# Side-chain changes in a nanobody against an iron-sulfur cluster assembly protein

The target is an iron-sulfur cluster assembly protein from Methylobacteriaceae.

Target sequence: MAITRDHVLKALSTVTVDRGGTTLPGSGRLSQVVIDAGGRVMFSISIDPSEAERFEPVRREAEGRVLALPGVSSVLASLTSERPNAPGPGAPRQS

Starting nanobody, numbered sequentially like the target: QVQLQESGGGLVQAGGSLRLSCAASGNRFLLAIMGWYRQAPGKEREFVAAINSGGSAMYADSVKGRFTISRDNAKNTVYLQMNSLKPEDTAVYYCASHPGSYWGQGTQVTVSS

This is the structural model for those sequences.
């Protein structure tokens, strides 16, 4: 069974980041979700460094929600101060 | 901005070991997911290993038990210890960070039979 980005985003929509009920995907803090064929899922949550203690429980909850999905074998989530979806310098050229 | 520089590649006999290093410059290394990917000629780039800021790691099935990813936050460096190397491990190995999709230039690993 192949897990999709949409399945992951739906699971992450049950995670809130503030008292107002802003969801993690709706907050603008969620990076592009990376999923590989083995069911490995990676994503990051954009924070200011001063928010790290507040967001560690959010990171843990997000990992747990995604790990519970059928087809997910492992999850790595990280707190980061990089902008979500910011383009990098680009992938190296194929040799 | 983050710049990534790989080192440690080379030619090695099957069954041997190499340790790759990826030095990160910039102010974000400690908060990023760092990963290793590889690409053999004519093949698609594939995932090898990743490690998050807290030290949790994940591996491709093809390298589990043989490769270990680690990080040294004091040196802003991530490592890939590659043991029991096989000819099919021959590839250019790239260090990458997530998010932001920053990539190094790659280091060649060649495993002879």
């Amino acid at each position: 069974m192949a897990i999709t980005r949409d399945h992951v985003l739906k699971a992450l929509s049950t995670v809130t980041v503030d008292r107002g009920g802003t969801t993690l995907p709706g907050s603008g803090r969620l990076s592009q979700v990376v999923i590989d064929a083995g069911g490995r899922v990676m994503f990051s949550i954009s924070i200011d460094p001063s928010e790290a203690e507040r967001f560690e429980p959010v990171r843990r909850e997000a990992e747990g929600r995604v790990l519970a999905l059928p087809g997910v074998s492992s999850v790595l989530a990280s707190l980061t101060s990089e902008r979500p979806n910011a383009p990098g310098p680009g992938a190296p050229r194929q040799s | 901005q983050v710049q990534l520089q790989e080192s440690g590649g080379g030619l090695v006999q099957a069954g041997g070991s190499l340790r790759l290093s990826c030095a990160a410059s910039g102010n974000r290394f400690l908060l990023a997911i760092m990963g290793w990917y590889r690409q053999a000629p004519g093949k698609e780039r594939e995932f090898v290993a990743a490690i998050n800021s807290g030290g949790s790691a994940m591996y491709a099935d093809s390298v589990k038990g043989r490769f270990t990813i680690s990080r040294d936050n004091a040196k802003n460096t991530v490592y890939l210890q590659m043991n029991s190397l096989k000819p099919e491990d021959t590839a250019v190995y790239y260090c990458a960070s997530h998010p932001g999709s920053y990539w190094g230039q790659g280091t060649q690993v060649t495993v002879s039979s």

All structures and binding outcomes here are computer predictions, not measurements.

## CDR1 and CDR2 along the target's Leu76–Thr80 strand

The first design introduced p.Ala32Pro into CDR1, where alanine only grazed the target's Ser78. The variant looked like a better binder in the predictions and became the running best. The pose shifted, and Pro32 rested against the target's Ser44 and Thr80 while its backbone hydrogen-bonded to Ser78. Proline's ring probably added packing surface and steadied the loop.

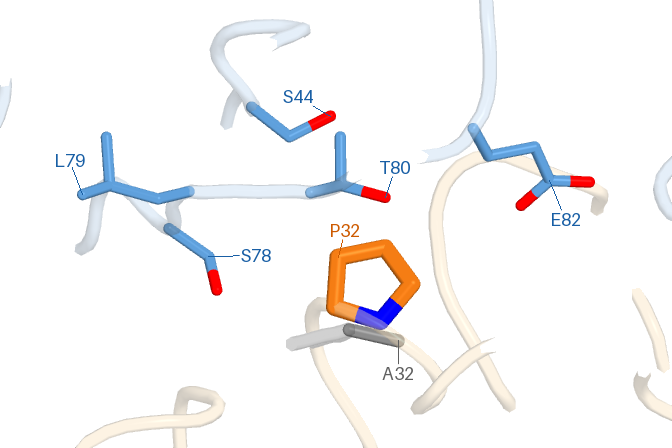
The p.Ala32Pro change near the target's Ser44, Ser78 and Thr80, with the old side chain gray, the new one orange and target residues blue. Dashes in these pictures mark polar contacts in a single prediction; the discussion ignores those that don't recur across predictions.

The next design combined p.Phe29Leu, p.Ala50Glu and p.Ile51Ala. Phe29 had leaned on the target's Ser81, Ala50 had brushed Met42 and Leu76, and Ile51 had brushed Leu76. Together, the changes severely compromised predicted affinity and were dropped. No reliable pose emerged. A charge beside hydrophobic Met42 and Leu76 could have been costly, but no change was tested alone.

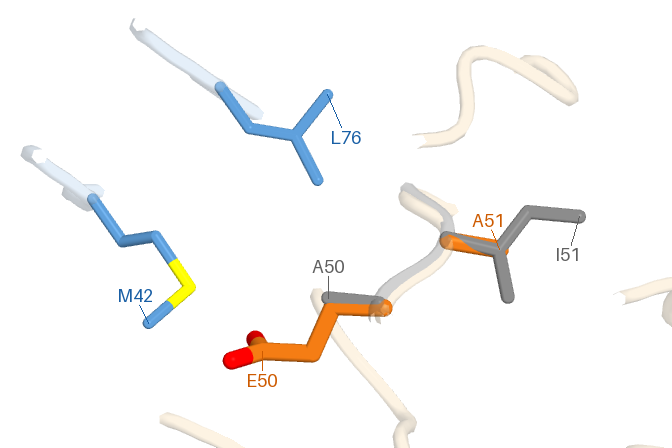
The p.Ala50Glu and p.Ile51Ala changes, overlaid on the earlier pose, near the target's Met42 and Leu76.

In CDR1, p.Phe29Tyr and p.Pro32Glu replaced the rings lying against the target's Ser81 and its Ser44 and Thr80, respectively. Our calculations indicated that the pair strongly disfavored complex formation, so the running best stood. In a shifted pose, Tyr29 met the target's Ser31 and Pro84, and Glu32 hydrogen-bonded to Thr80. The binder's Ser53, however, lost its hydrogen bonds to the target's Ser78 and Leu79, which may have outweighed the gains.

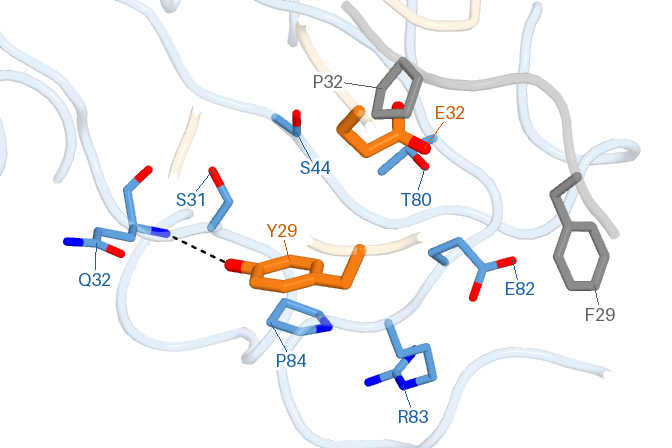
The p.Pro32Glu and p.Phe29Tyr changes near the target's Ser31, Ser44, Thr80 and Pro84.

Another design carried p.Leu30Phe, p.Ser53Pro and p.Ser56Leu. Leu30 and Ser56 had only skimmed the target's Thr80 and Leu76, respectively, whereas Ser53 hydrogen-bonded to Ser78 and the backbone of Leu79. This variant was predicted to be a far worse binder and was discarded. It had no dependable pose. Proline lacks serine's hydroxyl and backbone NH, making it a plausible but unproven cause.

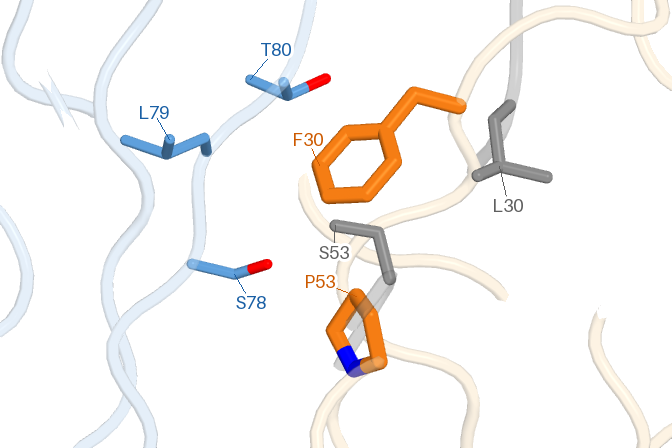
The p.Leu30Phe and p.Ser53Pro changes near the target's Ser78, Leu79 and Thr80.

In CDR2, p.Asn52Glu replaced a residue that lay against the target's Leu76 and Ser78 and hydrogen-bonded to the backbone of Ala77. Introduced alone, it lowered predicted affinity and was not kept. Glu52 hydrogen-bonded to Ser78 instead, and the binder's neighboring Ser53 lost part of its bonding to the strand. Unlike asparagine, glutamate cannot donate a side-chain hydrogen bond, which may have mattered in this background.

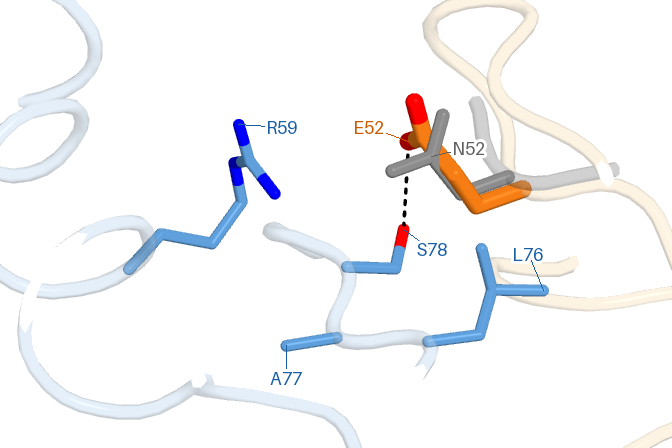
The p.Asn52Glu change near the target's Leu76, Ala77 and Ser78.

## CDR2 between the target's strand and helix

The p.Ser56Arg change lengthened a CDR2 residue that scarcely reached the target's Leu76. Our calculations indicated that it was about neutral toward complex formation, and the running best stayed. With the pose shifted, Arg56 lay along Leu76 and formed a salt bridge with Glu63 in the target's helix. It also approached the target's positive Arg59, so attraction and repulsion may have canceled.

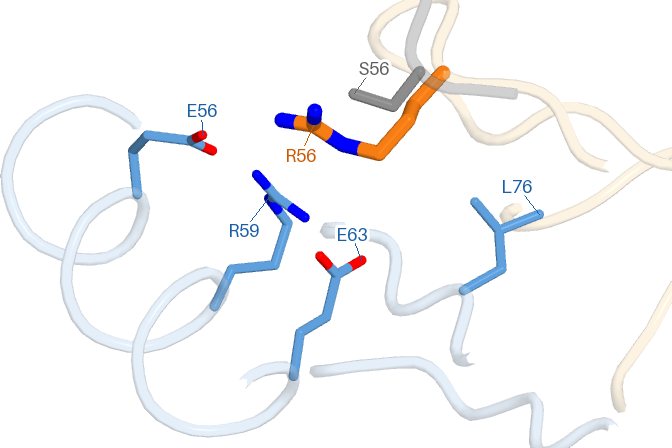
The p.Ser56Arg change near the target's Arg59, Glu63 and Leu76.

The following design paired p.Ser56Arg with p.Met34Ile, at a CDR1 position with no lasting target contact. This variant looked like a better binder in the calculations, and both changes entered the running best. Arg56 made the same contacts as when introduced alone and added a hydrogen bond to the backbone of the target's Val75. CDR1 rearranged: Pro32 loosened its hold, while Arg28 formed a salt bridge with the target's Glu82. Ile34 made no steady contact either. Since arginine alone had been neutral, the branched isoleucine may have helped indirectly by repositioning the loops.

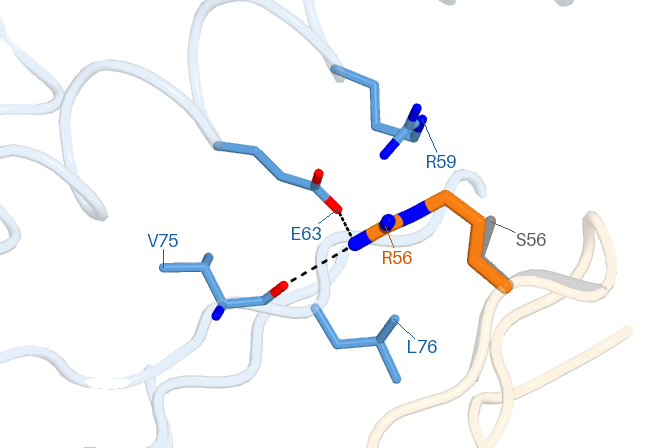
The p.Ser56Arg change near the target's Arg59, Glu63, Val75 and Leu76.

Next, p.Ser53Asn altered the CDR2 serine that hydrogen-bonded to the target's Ser78 and Leu79. It compromised predicted affinity, so serine stayed. Asn53 still bonded to both residues, but the pose moved and its own backbone no longer bonded to Ser78. The binder's Arg28 and Leu30 also lost backbone pairing with the target, although Pro32 regained contacts. The larger amide probably fitted less comfortably against the strand.

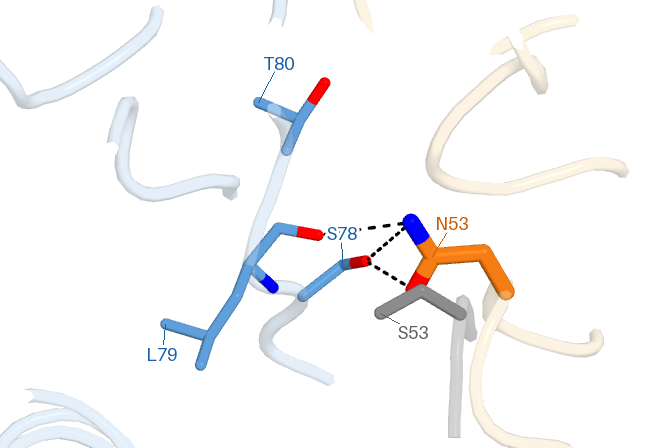
The p.Ser53Asn change near the target's Ser78, Leu79 and Thr80.

## CDR3 and the face of the target's sheet

One design brought p.Asn52Glu together with p.His98Phe and p.Pro99Asp in CDR3. Asn52 had contacted the target's Leu76, Ala77 and Ser78. His98 had hydrogen-bonded to Ser31 and Gln32 and rested on Val34 and Phe43, while Pro99 lay on Ser44. Our calculations indicated that the combination favored complex formation, and it became the running best.

In the shifted pose, Phe98 covered the target's Val34, Met42 and Phe43, a hydrophobic patch well suited to a nonpolar ring. Glu52 lay against Leu76 and Ser78 and hydrogen-bonded to the latter, while Asp99 hardly touched the target. Pro32 recovered its contacts as Arg28 lost its salt bridge. Phe98 offers an appealing explanation, but it was never isolated, and Glu52 may have behaved differently in this new background.

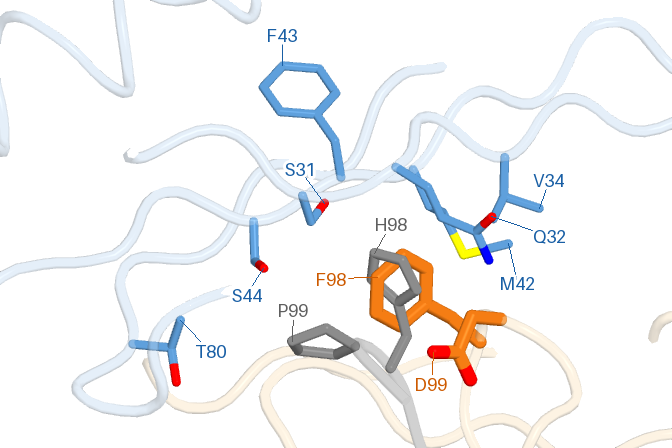
The p.His98Phe and p.Pro99Asp changes near the target's Gln32, Val34, Met42, Phe43 and Ser44.

The p.Asp99Trp change then enlarged a residue that only brushed the target's Gln32 and Val34. The variant was predicted to be a worse binder than the running best and was set aside. Trp99 settled against the target's Ser31. That small polar residue probably offered too little surface to bury a large indole ring.

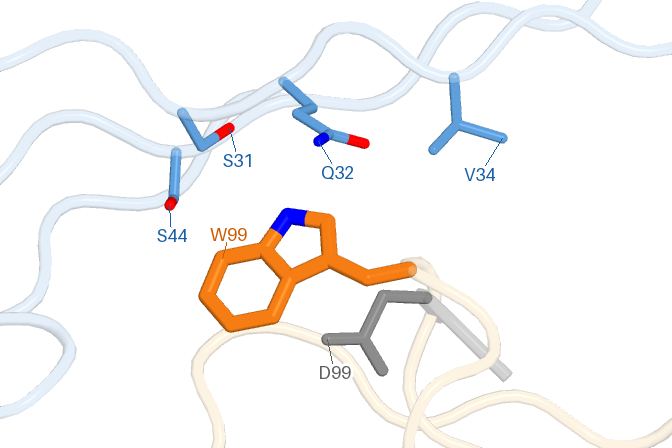
The p.Asp99Trp change near the target's Ser31, Gln32 and Val34.

## CDR1 and CDR2 side chains across the sheet and its edges

A further design combined p.Pro32Ala, p.Glu52Asp and p.Gly54Asp. Pro32 had engaged the target's Ser44, Ser78 and Thr80, Glu52 had engaged Leu76 and Ser78, and Gly54 had no regular partner. The changes sharply reduced predicted affinity and were dropped. Ala32 kept only Thr80, Asp52 merely rested on Ser78, and Asp54 found no steady contact. The binder's Ser53 also lost its hydrogen bond to Ser78. The smaller residues at 32 and 52 probably loosened the fit, though each change's share is unknown.

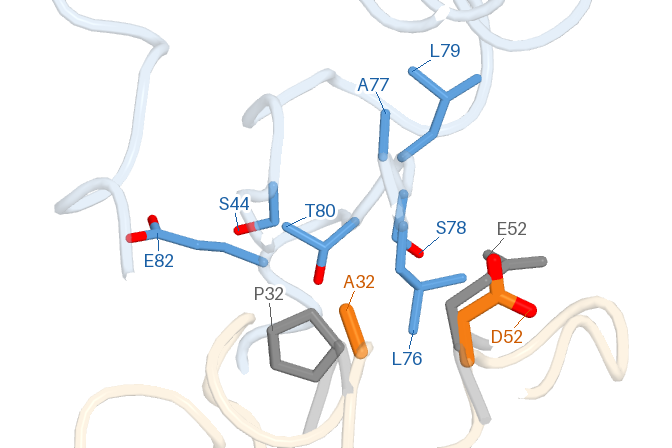
The p.Glu52Asp and p.Pro32Ala changes near the target's Ser44, Leu76, Ser78 and Thr80.

The p.Arg56Lys change preserved the charge of a CDR2 residue that now lay against the target's Arg59. Our calculations indicated that it strongly disfavored complex formation, and arginine was retained. Lys56 formed a salt bridge with the target's Glu63 and touched Leu76, while the binder's Glu52 lost its hydrogen bond to Ser78. Arginine's flat guanidinium group can stack on another arginine despite their like charges, which lysine may have been unable to mimic. The contacts only partly explain so large a drop.

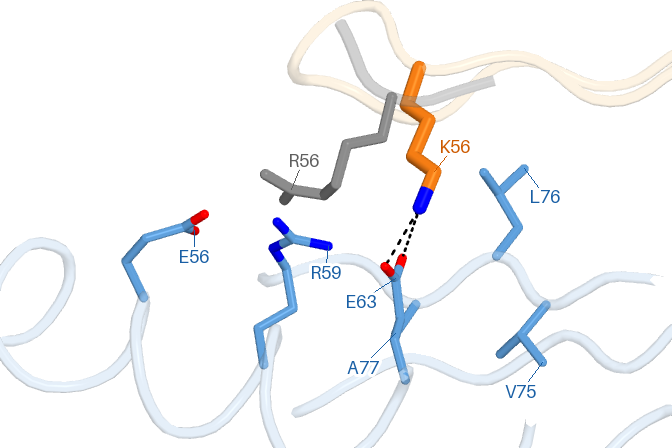
The p.Arg56Lys change near the target's Arg59, Glu63 and Leu76.

Then came p.Phe29Tyr with p.Ile51Trp. Phe29 had been resting on the target's Glu82, and Ile51 grazing Leu76. The variant looked like a worse binder in the predictions and was not carried forward. Neither new ring made more than glancing contact. The binder's Leu30 moved onto the target's Ile47 and Thr80, while Pro32 lost its contacts, suggesting that the added bulk displaced CDR1.

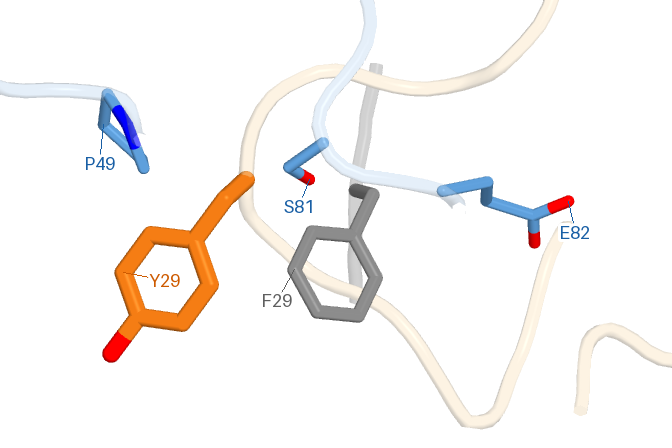
The p.Phe29Tyr change near the target's Pro49, Ser81 and Glu82.

With p.Arg56Leu, a shorter, nonpolar side chain replaced the arginine lying against the target's Arg59. Predicted affinity was badly compromised, so the running best stood. No trustworthy pose was found. Leucine may have been ill suited to the charged surface of the helix, though lysine had shown that positive charge alone was insufficient.

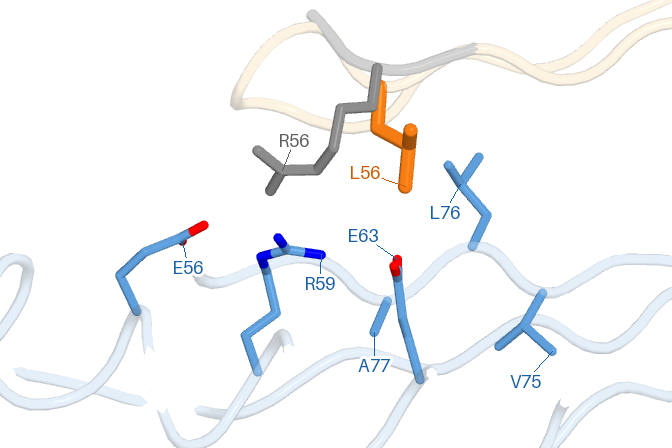
The p.Arg56Leu change, overlaid on the earlier pose, near the target's Arg59, Glu63 and Leu76.

In CDR1, p.Ile33Asn replaced a side chain nestled against the target's Met42, Leu76 and Ser78. Our calculations indicated that it strongly disfavored complex formation, and it was rejected. Asn33 hydrogen-bonded to Ser78 but left Met42 and Leu76, and the binder's Pro32 lost its contacts as the pose shifted. The new hydrogen bond was probably a poor exchange for hydrophobic burial.

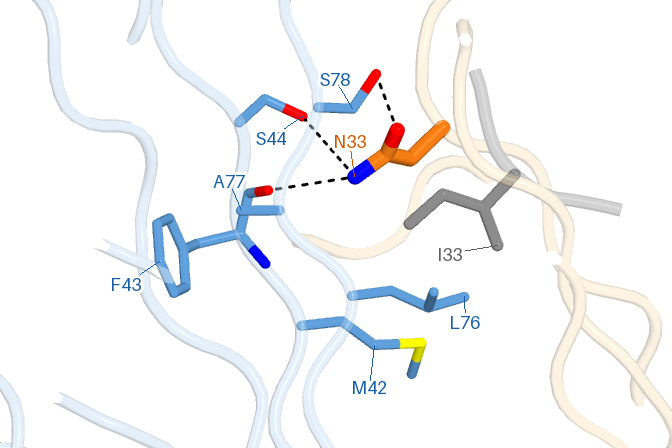
The p.Ile33Asn change near the target's Met42, Leu76 and Ser78.

Another design joined p.Pro32Arg, p.Ile33Thr and p.Glu52Phe. All three original residues had contacted the target's Ser78, with Pro32 also reaching Ser44 and Thr80, Ile33 reaching Met42 and Leu76, and Glu52 reaching Leu76. The variant was predicted to be a far worse binder and was discarded. It yielded no credible pose. Changing so much around Ser78 probably disrupted the center of the interface, but the effects could not be separated.

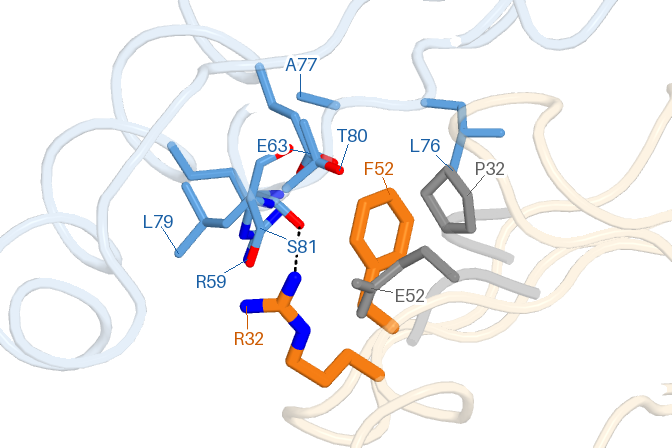
The p.Glu52Phe and p.Pro32Arg changes near the target's Leu76, Ala77 and Thr80.

The p.Phe29Asn change removed the CDR1 ring that leaned on the target's Glu82. Predicted affinity was essentially conserved, and the running best kept phenylalanine. Asn29 only skimmed Glu82, suggesting that the ring's contact with this charged loop residue had contributed little.

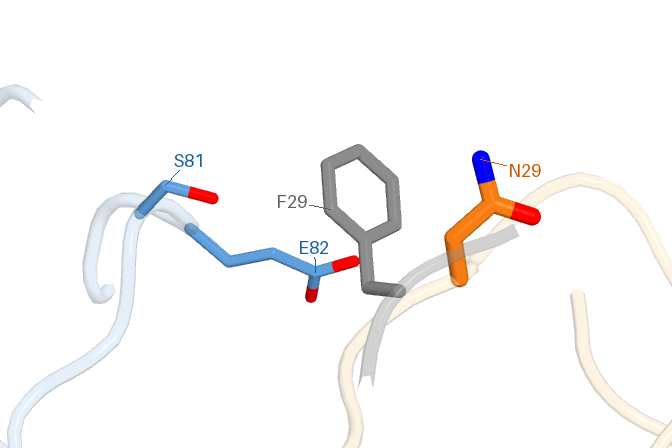
The p.Phe29Asn change near the target's Ser81 and Glu82.

In CDR2, p.Glu52Trp replaced the glutamate that lay against the target's Leu76 and hydrogen-bonded to Ser78. Our calculations indicated that it strongly disfavored complex formation, so glutamate stayed. The variant had no convincing pose. Tryptophan was probably too bulky for a site that had accommodated asparagine and glutamate.

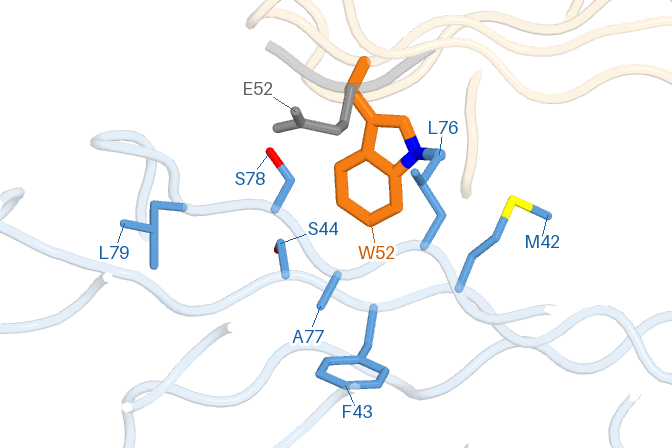
The p.Glu52Trp change near the target's Met42, Leu76 and Ser78.

## The interface as a whole

The best design overall carried p.Ala32Pro, p.Met34Ile, p.Asn52Glu, p.Ser56Arg, p.His98Phe and p.Pro99Asp. It was predicted to bind far better than the starting nanobody, with a confidently modeled interface.

Its sequence: QVQLQESGGGLVQAGGSLRLSCAASGNRFLLPIIGWYRQAPGKEREFVAAIESGGRAMYADSVKGRFTISRDNAKNTVYLQMNSLKPEDTAVYYCASFDGSYWGQGTQVTVSS

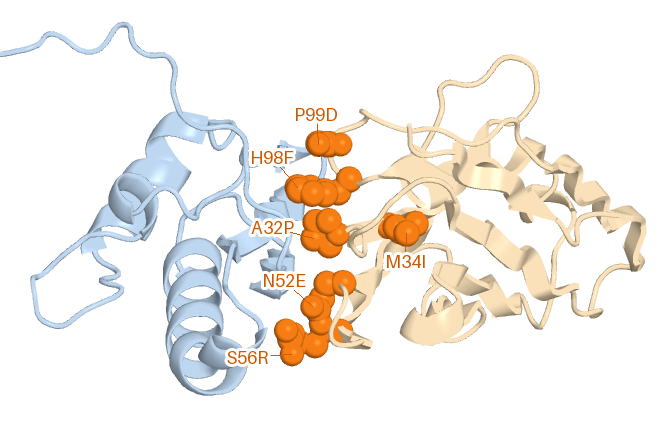
The whole final complex, with the target pale blue, the binder pale orange and side chains that differ from the start as orange spheres.

The predictions favor a binder that covers the hydrophobic face of the target's sheet. The binder's Ile33 and Met58 covered the target's Met42 and Leu76, Phe98 lay on Val34, Met42 and Phe43, and Phe47 rested on Arg40. Of these positions, only 33 was changed alone, and it preferred the nonpolar side chain.

Along the target's Ser78–Thr80 stretch, the predictions favor a close fit with hydrogen bonds: proline at binder position 32, a small serine at 53 and a medium-sized polar residue at 52. Glutamate at 52 was favored only in combination with other changes. Beside the target's Arg59, binder position 56 preferred arginine to lysine or leucine. That arginine entered together with Ile34, which may support the loops from within, while position 29 could lose its ring at little cost.

The calculations argue against tryptophan at binder positions 52 and 99, enlarging Ser53, and trading the hydrophobic packing of Ile33 for a polar contact. A new salt bridge or hydrogen bond was not enough by itself to improve predicted binding, especially when existing contacts around the target's Ser78 were lost.